Substitutions in a nanobody directed at RimM

The target, ribosome maturation factor RimM from Thermocrinis: MMKEHEVDQFVIIGRVKDSFGLKGELKVDAYLPASRWKKIQKVFFKRKNGPYVPFEVEKVRSHNRGSVVLKLKGIDIKEEAEKLVGAYIYLPRGMVPPKGKDEFYFFELEGLQVVTTSGHRLGKVTGVIEGRSYFLLEIDRGRGYIPFVKELVGDVNLEEGIVYVDDRLKELF

The starting nanobody: QVQLVESGGGLVQAGGSLRLSCAASGFDFRASNPAWYRQAPGKEREWVAAIIAFIDTKKYADSVKGRFTISRDNAKNTVYLQMNSLKPEDTAVYYCYVLSFNTYWGQGTQVTVSA

Here is the predicted structure of the unmutated complex.
């Protein structure tokens, strides 16, 4: 029996933004370059308090900068694809090519300074909290929360210890 | 060690029923997506049924819809295929398939449906 994996053993590689078309394809905000995504044959999805559940990848194609269109085996119609919208997509560490600068484990987000794109410091990440629709970055032990979505969270720079976020968030605290 | 062991195959007359079982061991069955495939002599292996656990959906090939039912018992780490109203064209070796951390195939069980 495969042991339950801790969060720090999985790498987030994307998030389902929307369904795409009528035949079960998914529009994915990609946290890996499309060239790496195209080499992935299996991915994992997880619901809050649930296990990592695998899907076989049938096809990946580039879409826009920073996104891919993903077809999973067994997800064949729009209704099925819609049930995956908002989900984060994972690979176990051992299945990922050498970690690049755009890849991170949840535990690596803790302690990062949160800085808006204009340079405003908002605090430190003190945790990653699973919400209903997305993960939340907990700031300064609960002073505030930032949805972990590409619209709000940009570059994660582990060497500098910074996660960059959208300027609209400067009024959050 | 991962194992998938199919059972329940055999000879049955057209219109009859069989229940196939696939007992799984050596991995977390609850985090897996089981399926059944079959292969008739001289033909390519074809998909029959699957459970897509993440979206709580059972899927069937058109040729078996309404006659076959896939199910699972997580306490027993077992997936089943209930096959009703069997036809001679259902004759094949049936294989259990499980997508988990790795992909696993059973050894197969023969189902033969006589006219």
């Amino acid at each position: 029996m495969m042991k339950e994996h801790e969060v720090d053993q999985f790498v987030i590689i994307g998030r389902v933004k929307d369904s795409f078309g009528l035949k079960g394809e998914l529009k994915v905000d990609a946290y890996l370059p499309a060239s790496r995504w195209k080499k992935i044959q299996k991915v994992f999805f997880k619901r809050k308090n649930g296990p990592y559940v695998p899907f076989e990848v049938e096809k990946v194609r580039s879409h826009n900068r920073g996104s891919v269109v993903l077809k999973l085996k067994g997800i064949d119609i729009k209704e099925e694809a819609e049930k995956l919208v908002g989900a984060y997509i994972y690979l176990p560490r051992g299945m990922v090519p050498p970690k690049g600068k755009d890849e991170f484990y949840f535990f690596e987000l803790e302690g990062l300074q949160v800085v808006t794109t204009s340079g405003h410091r908002l605090g430190k990440v003190t945790g990653v909290i699973e919400g209903r629709s997305y993960f939340l970055l907990e700031i300064d032990r609960g002073r505030g929360y930032i949805p972990f979505v590409k619209e709000l969270v940009g570059d994660v720079n582990l060497e500098e210890g910074i996660v960059y976020v959208d300027d609209r968030l400067k009024e959050l605290f | 060690q991962v194992q998938l062991v199919e059972s329940g195959g055999g000879l049955v007359q057209a219109g009859g029923s069989l229940r196939l079982s696939c007992a799984a061991s050596g991995f977390d069955f609850r985090a897996s997506n089981p399926a059944w495939y079959r292969q008739a002599p001289g033909k390519e292996r074809e998909w029959v049924a699957a459970i897509i656990a993440f979206i709580d959906t059972k899927k069937y090939a058109d040729s078996v819809k309404g006659r076959f039912t896939i199910s699972r018992d997580n306490a027993k780490n077992t997936v089943y295929l209930q096959m009703n109203s069997l036809k001679p064209e259902d004759t094949a070796v049936y294989y259990c398939y499980v997508l988990s951390f790795n992909t696993y195939w059973g050894q197969g069980t023969q189902v033969t449906v006589s006219a």

The site combined the target's N-terminal segment, strand residues such as Phe44, Pro54 and Phe55, neighbouring loops, and a helix carrying Glu80, Lys83 and Leu84. Residues are numbered sequentially along each chain, not by an antibody scheme, and every substitution was in the binder. All structures and effects came from computation, not from experiment. Each trial was compared with the parent sequence, meaning the best design up to that point.

Trial 1 was F54H/F101L. In CDR2, Phe54 lay against target Phe45, Lys46, Arg47, Val53, Phe55 and Leu84. In CDR3, Phe101 contacted target Met2, Phe44, Pro92 and Met95. The predicted consequence for complex formation was a loss. His54 kept the same neighbours, while Leu101 gave up Phe44 and Pro92 and touched Glu4 and Val7. A more polar ring or the missing aromatic contact could each have been responsible.

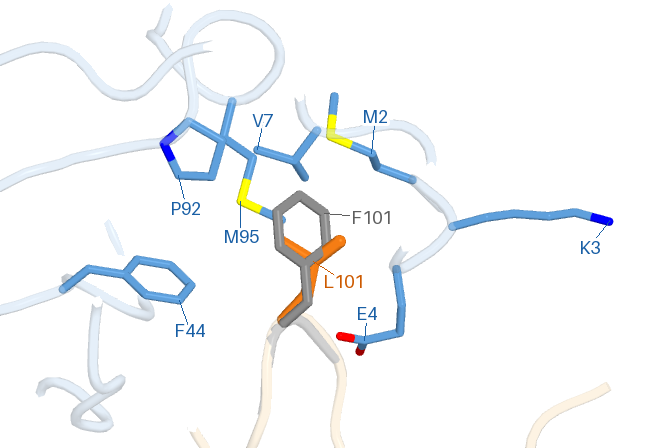
F101L near target Met2, Phe44, Pro92 and Met95, with the old side chain in gray, the new one in orange and target residues in blue. Each close-up shows one of several predicted models, with close polar atoms joined by dashes; the description keeps to bonds found in a majority of the models.

Trial 2 was I55T, in CDR2, where isoleucine rested against target Ile75, Glu80, Lys83 and Leu84. With this substitution, affinity was predicted to fall sharply. The complex could no longer be modelled reliably. Threonine is branched like isoleucine but smaller and polar, so it probably covered this largely hydrophobic patch poorly.

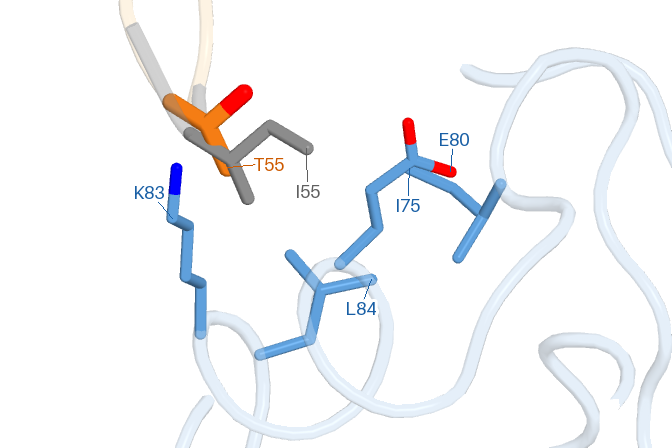
I55T with target Ile75, Glu80, Lys83 and Leu84.

Trial 3 was G26Y/K59Y. Gly26 in CDR1 only grazed target Met2, whereas Lys59 in CDR2 formed salt bridges with target Asp76 and Glu80 and a hydrogen bond to the Gly74 backbone. Once both tyrosines were introduced, the nanobody became a much weaker binder in the model. No dependable binding geometry emerged. Losing the positive charge was a plausible cause, although the bulk added at position 26 may also have mattered.

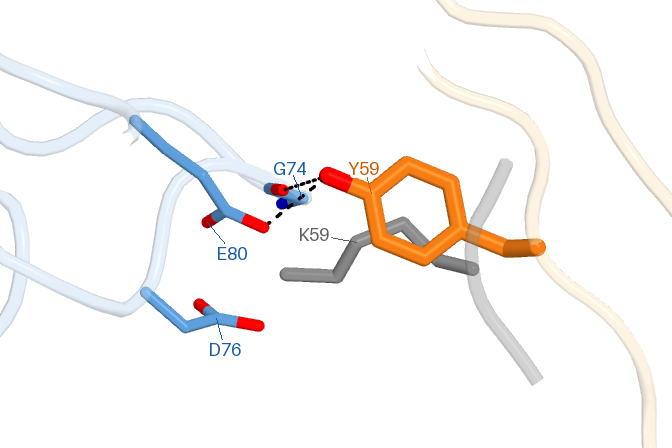
K59Y with target Gly74, Asp76 and Glu80.

Trial 4 was A31G/L99M. Ala31 in CDR1 contacted target Pro51, and Leu99 in CDR3 contacted target Pro54 and Glu56. Following these substitutions, the complex showed improved predicted binding, and the variant became the parent sequence. Gly31 brushed target residues Pro51 to Pro54, while Met99 added Lys42 and Phe55. Methionine's reach or glycine's small size may have helped, but their effects were not separated.

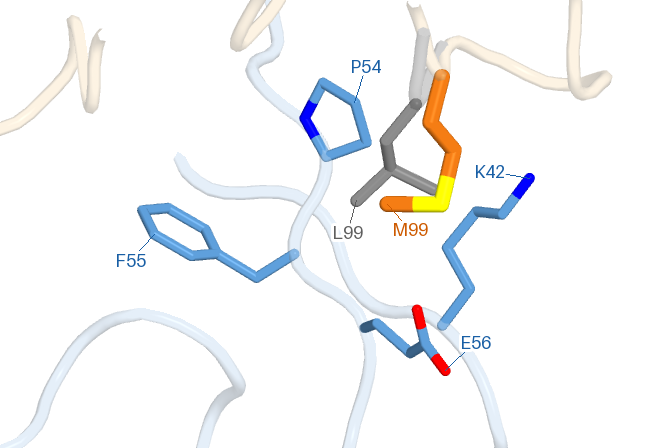
L99M with target Lys42, Pro54, Phe55 and Glu56.

Trial 5 was N33L/I55L. Asn33 in CDR1 donated a hydrogen bond to the backbone of target Pro54, and Ile55 sat against target Ile75, Glu80, Lys83 and Leu84. The computed outcome for engagement of the target was a large loss. Leu33 could not make the hydrogen bond, Leu55 missed Leu84, and binder Phe54 lost a contact with target Ala87. Moving the side-chain branch at position 55 may have spoiled the fit, though Leu33 could share the blame.

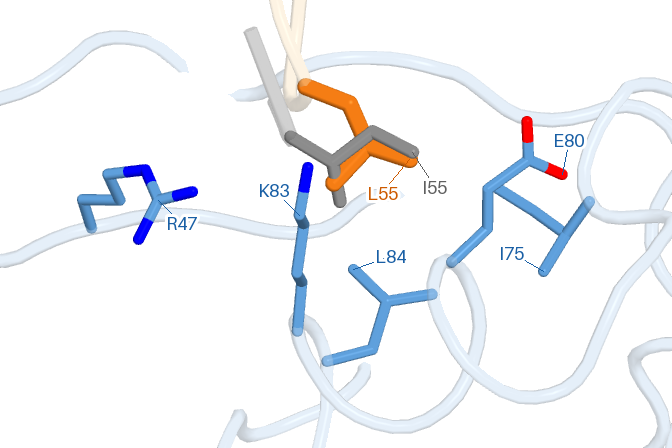
I55L with target Arg47, Ile75, Glu80, Lys83 and Leu84.

Trial 6 was I52T/N102W. Ile52 in CDR2 leaned on target Phe55, while Asn102 in CDR3 touched target Met1 and hydrogen-bonded to the Met2 backbone. The variant seemed, in the model, to bind less strongly than the parent sequence. Thr52 still met Phe55, and Trp102 kept the hydrogen bond while lying against Met2 and Met95. Binder Met99 lost target Phe55, so poorer hydrophobic cover of that ring was one possible explanation.

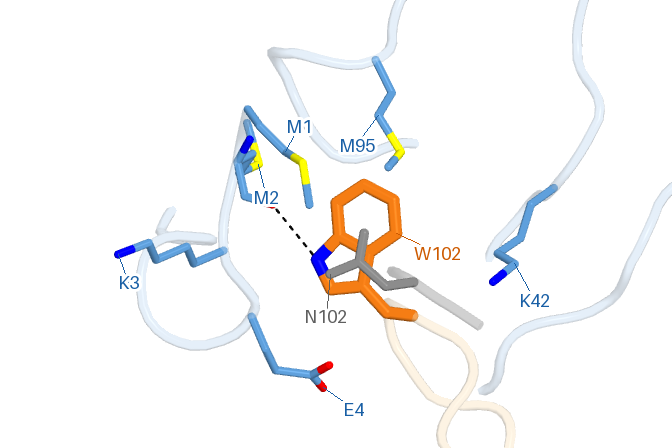
N102W with target Met1, Met2, Lys3, Glu4, Lys42 and Met95.

Trial 7 was G31L/T57S. Gly31 lightly touched target Pro51 to Pro54, and Thr57 in CDR2 lightly touched target Glu80 and Lys83. For complex formation, the pair meant a predicted loss. Leu31 settled against Pro51 alone, and Ser57 kept only a faint contact with Glu80. These small differences did not clearly explain the result.

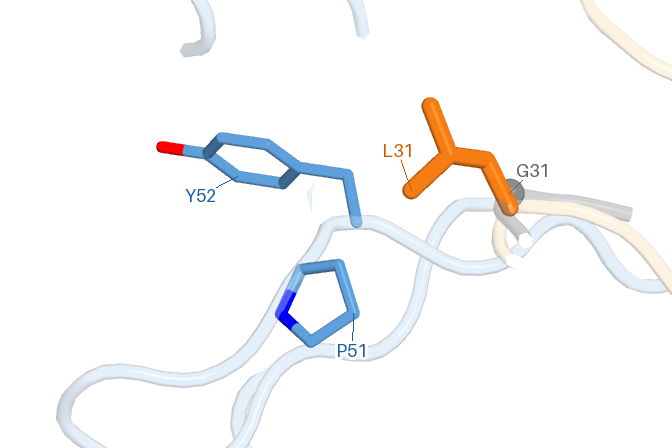
G31L with target Pro51 and Tyr52.

Trial 8 was Y97L/F101E. Tyr97 in CDR3 had no lasting target contact, but Phe101 was now surrounded by target Glu4, Val7, Phe10, Phe44, Pro92 and Met95. Affinity was expected to decrease greatly with these substitutions. Leu97 also made no lasting contact, and Glu101 retained only the backbone hydrogen bond to target Lys42. A carboxylate is costly to bury among nonpolar side chains, making F101E the likelier cause.

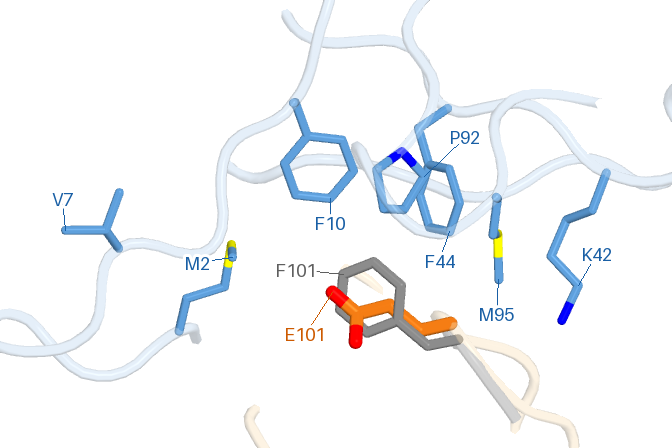
F101E with target Val7, Phe10, Lys42, Phe44, Pro92 and Met95.

Trial 9 was S100A, in CDR3. Ser100 hydrogen-bonded to target Glu4 and, through its backbone, to Lys42. With alanine in place, the nanobody became a tighter predicted binder and was adopted as the parent sequence. Ala100 made neither bond and only skimmed Glu4, Lys42, Phe44 and Pro54. The contacts did not explain the gain, though the hydroxyl may not have repaid the cost of shedding its water.

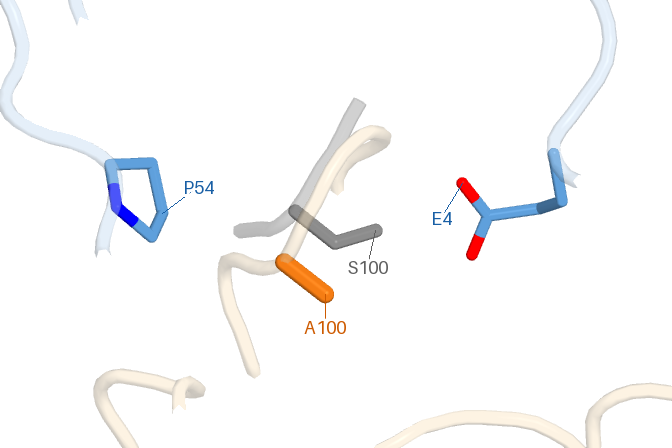
S100A with target Glu4 and Pro54.

Trial 10 was D28T/M99L. Asp28 in CDR1 made a glancing contact with target Pro51, and Met99 now rested on target Pro54 and Glu56. After these changes, the complex showed severely impaired binding in the calculation. Thr28 had no persistent contact, Leu99 added Lys42 and Phe55, and binder Phe101 lost target Glu4. Little here accounted for so large a drop, although Asp28 might have supported the shape of its loop.

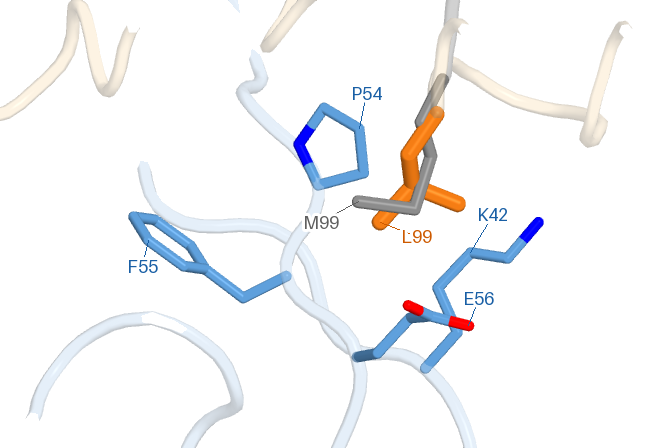
M99L with target Lys42, Pro54, Phe55 and Glu56.

Trial 11 was N33S/M99L. Asn33 still bonded to the backbone of target Pro54, and Met99 contacted target Pro54 and Glu56. The predicted outcome for target engagement was an improvement, and this variant became the parent sequence. Ser33 had no regular contact, Leu99 kept methionine's partners, and binder Tyr104 lost target Glu4, so the contacts offered no reason for the gain. Since trial 10 shared M99L, the contrast pointed to a benefit from N33S, a penalty from D28T, or both. The Asn33 hydrogen bond was evidently dispensable.

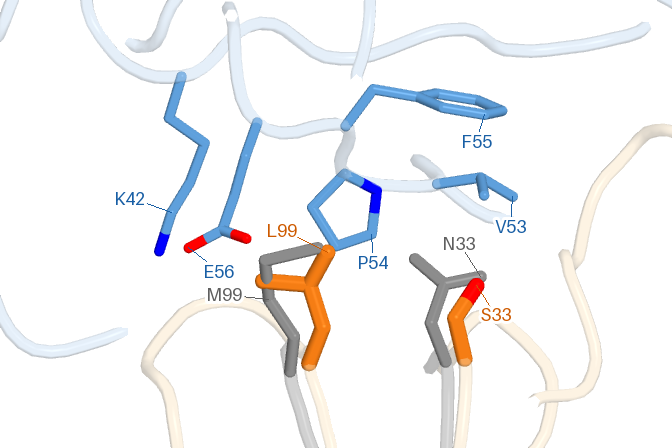
N33S/M99L with target Lys42, Val53, Pro54, Phe55 and Glu56.

Trial 12 was I52D/I55L. Ile52 contacted target Phe55, and Ile55 covered the patch around target Ile75 and Leu84. By prediction, the variant bound far less strongly than the parent sequence. Its placement on the target was uncertain. Aspartate would put a charge against an aromatic face, and Leu55 had already accompanied a large loss, so either could have contributed.

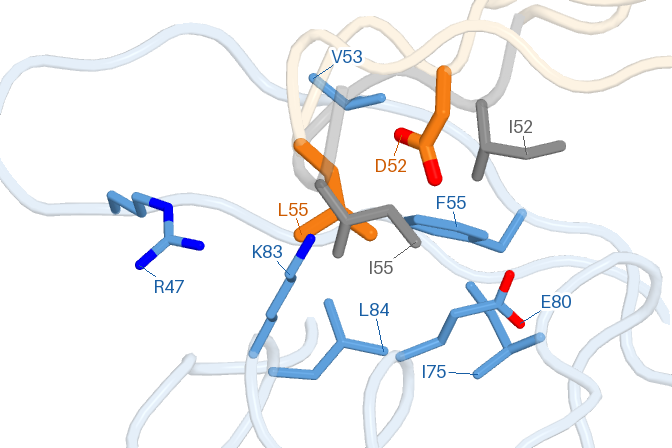
I52D/I55L with target Phe55, Ile75, Glu80, Lys83 and Leu84.

Trial 13 was L99F/A100V. Leu99 lay on target Pro54 and Glu56, and Ala100 just reached target Lys42 and Pro54. The modelled consequence for complex formation was a large loss. Phe99 added Lys42 and Phe55, and Val100 remained marginal, but binder Phe101 lost target Met2, Lys3 and Glu4. The extra bulk may have shifted CDR3 away from the target's N-terminus.

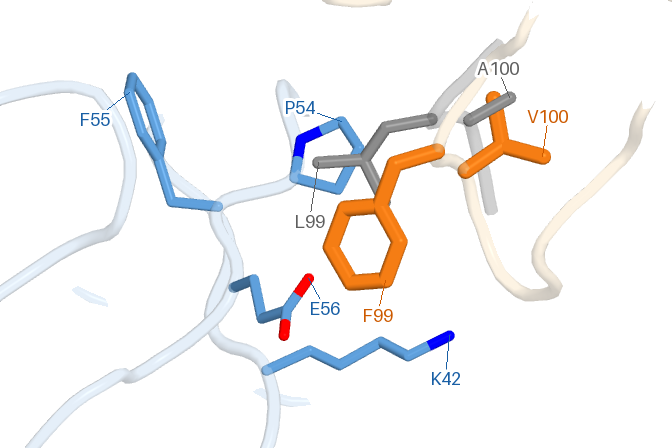
L99F/A100V with target Lys42, Pro54, Phe55 and Glu56.

Trial 14 was F54V. The binder's Phe54 ring contacted target Phe45, Lys46, Arg47, Val53, Phe55, Leu84 and Ala87. With valine there, affinity was predicted to drop steeply. Val54 kept the backbone hydrogen bond to Arg47 but lost packing against Phe45, Lys46, Arg47 and Ala87. A new salt bridge from binder Asp56 to Arg47 did not compensate. Hydrophobicity alone was apparently insufficient without the ring's size and shape.

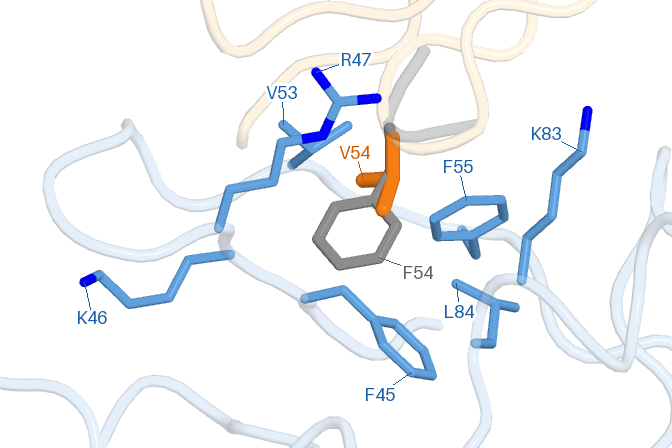
F54V with target Phe45, Lys46, Arg47, Val53, Phe55 and Leu84.

Trial 15 was F54D/K59N. Phe54 occupied the pocket between target Phe45 and Leu84, and Lys59 paired with target Asp76 and Glu80. Once these substitutions were made, the nanobody was expected to be a far weaker binder. The modelling gave no trustworthy complex. A charge in the hydrophobic pocket and the removal of the salt bridges were both likely liabilities.

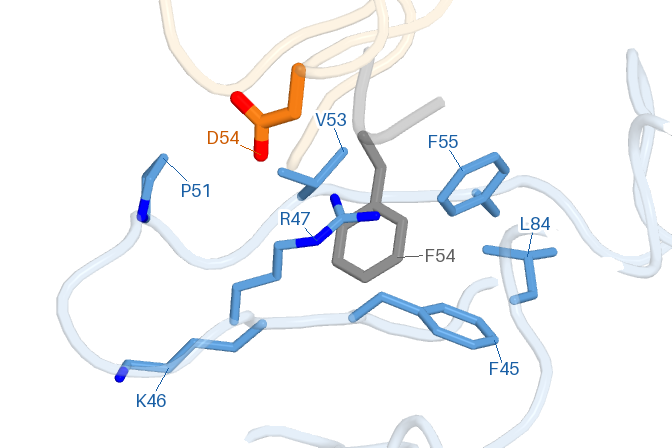
F54D, with the variant laid onto the earlier design's pose, among target Phe45, Arg47, Val53, Phe55 and Leu84.

Trial 16 was F54N/I55V. Binder Phe54 and Ile55 both touched target Leu84, reaching from there toward Phe45 and Ile75 respectively. Following the double substitution, predicted binding was greatly impaired. No convincing arrangement of the two proteins was found. Shrinking both side chains and making one polar probably left too little nonpolar surface to seat CDR2.

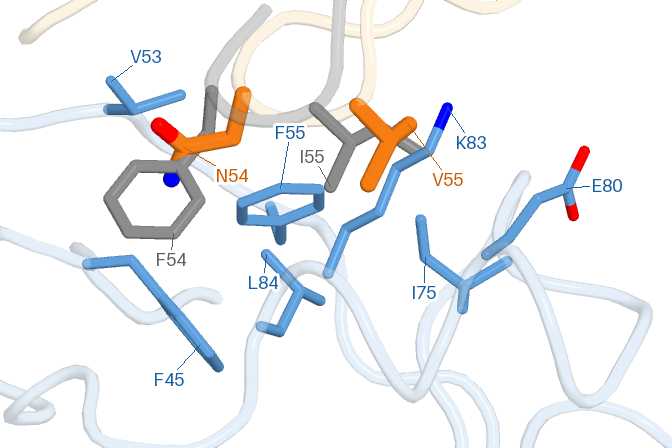
F54N/I55V with target Phe45, Val53, Phe55, Ile75 and Leu84.

Trial 17 was A100G/N102V. Ala100 was in slight contact with target Lys42 and Pro54, and Asn102 with target Met1, Met2, Lys3 and Lys42. The computed outcome was a large loss of engagement. Gly100 formed a backbone hydrogen bond to Lys42, but Val102 made no stable contact, and binder Leu99 lost target Pro54 and Glu56. Glycine's flexibility or valine's branching may have altered the conformation of CDR3.

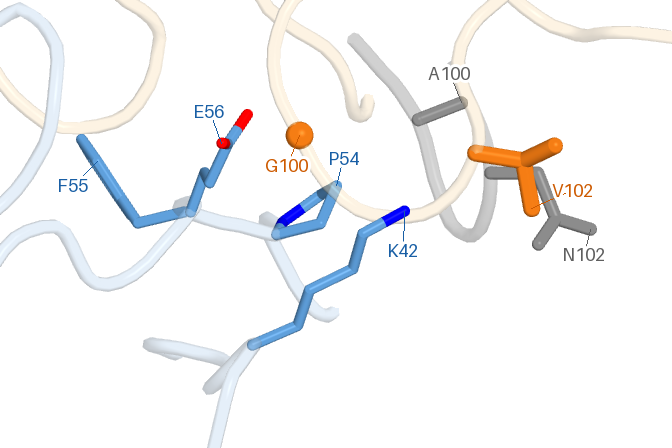
A100G/N102V, with the old binder laid onto the new pose, beside target Lys42, Pro54, Phe55 and Glu56.

Trial 18 was K59Y/N102Y. Lys59 bonded to target Gly74, Asp76 and Glu80, while Asn102 skirted the target's N-terminus. In the model, the variant seemed to bind much less strongly than the parent sequence. It could not be positioned with confidence. As in every variant lacking Lys59, the lost charge was a likely cause, though this residue was never changed alone.

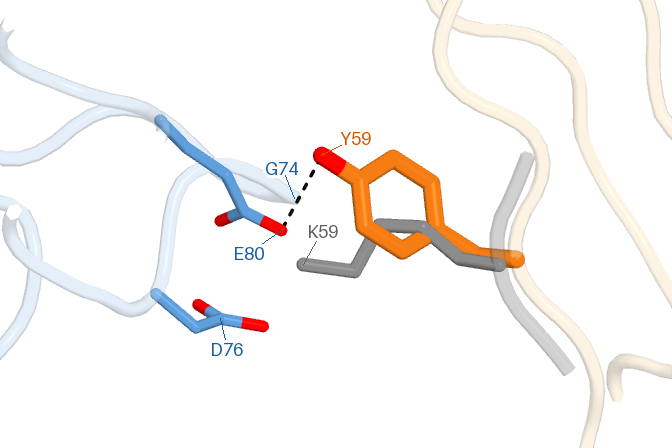
K59Y with target Gly74, Asp76 and Glu80.

The best design overall came from trial 11. It carried A31G/N33S/S100A, with position 99 restored to leucine. It was predicted to bind far better than the starting nanobody, and its interface was modelled with confidence.

Its sequence: QVQLVESGGGLVQAGGSLRLSCAASGFDFRGSSPAWYRQAPGKEREWVAAIIAFIDTKKYADSVKGRFTISRDNAKNTVYLQMNSLKPEDTAVYYCYVLAFNTYWGQGTQVTVSA

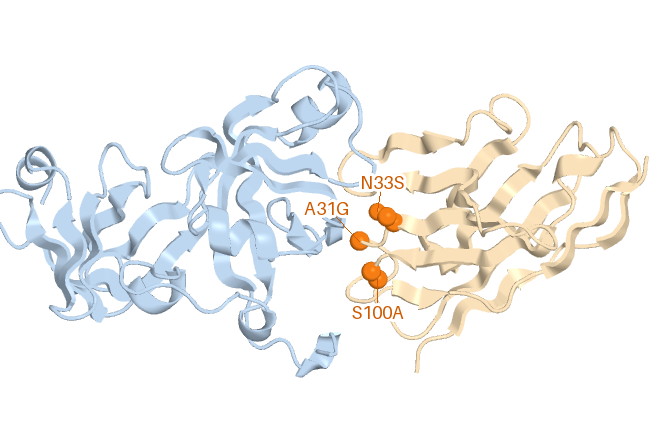
The final complex, with the target in pale blue, the binder in pale orange and the side chains that differ from the start as orange spheres.

For this target, the predictions favored a binder with Phe54 filling the pocket around target Phe45, Val53, Phe55 and Leu84, and Ile55 beside it against target Ile75 and Leu84. Single substitutions supported both choices. Paired substitutions suggested keeping hydrophobic Ile52 on target Phe55, positively charged Lys59 at target Asp76 and Glu80, and aromatic Phe101 among target Val7, Phe44, Pro92 and Met95. Leucine or methionine suited position 99, over target Pro54 and Glu56.

Around these anchors, the predictions favored small residues, most clearly alanine at 100 and more tentatively glycine at 31 and serine at 33. They argued against shrinking the hydrophobic anchors or making them polar, removing the charge at 59, and adding bulk at 99 and 100 together. Extra contacts or hydrogen bonds did not by themselves mean better predicted binding.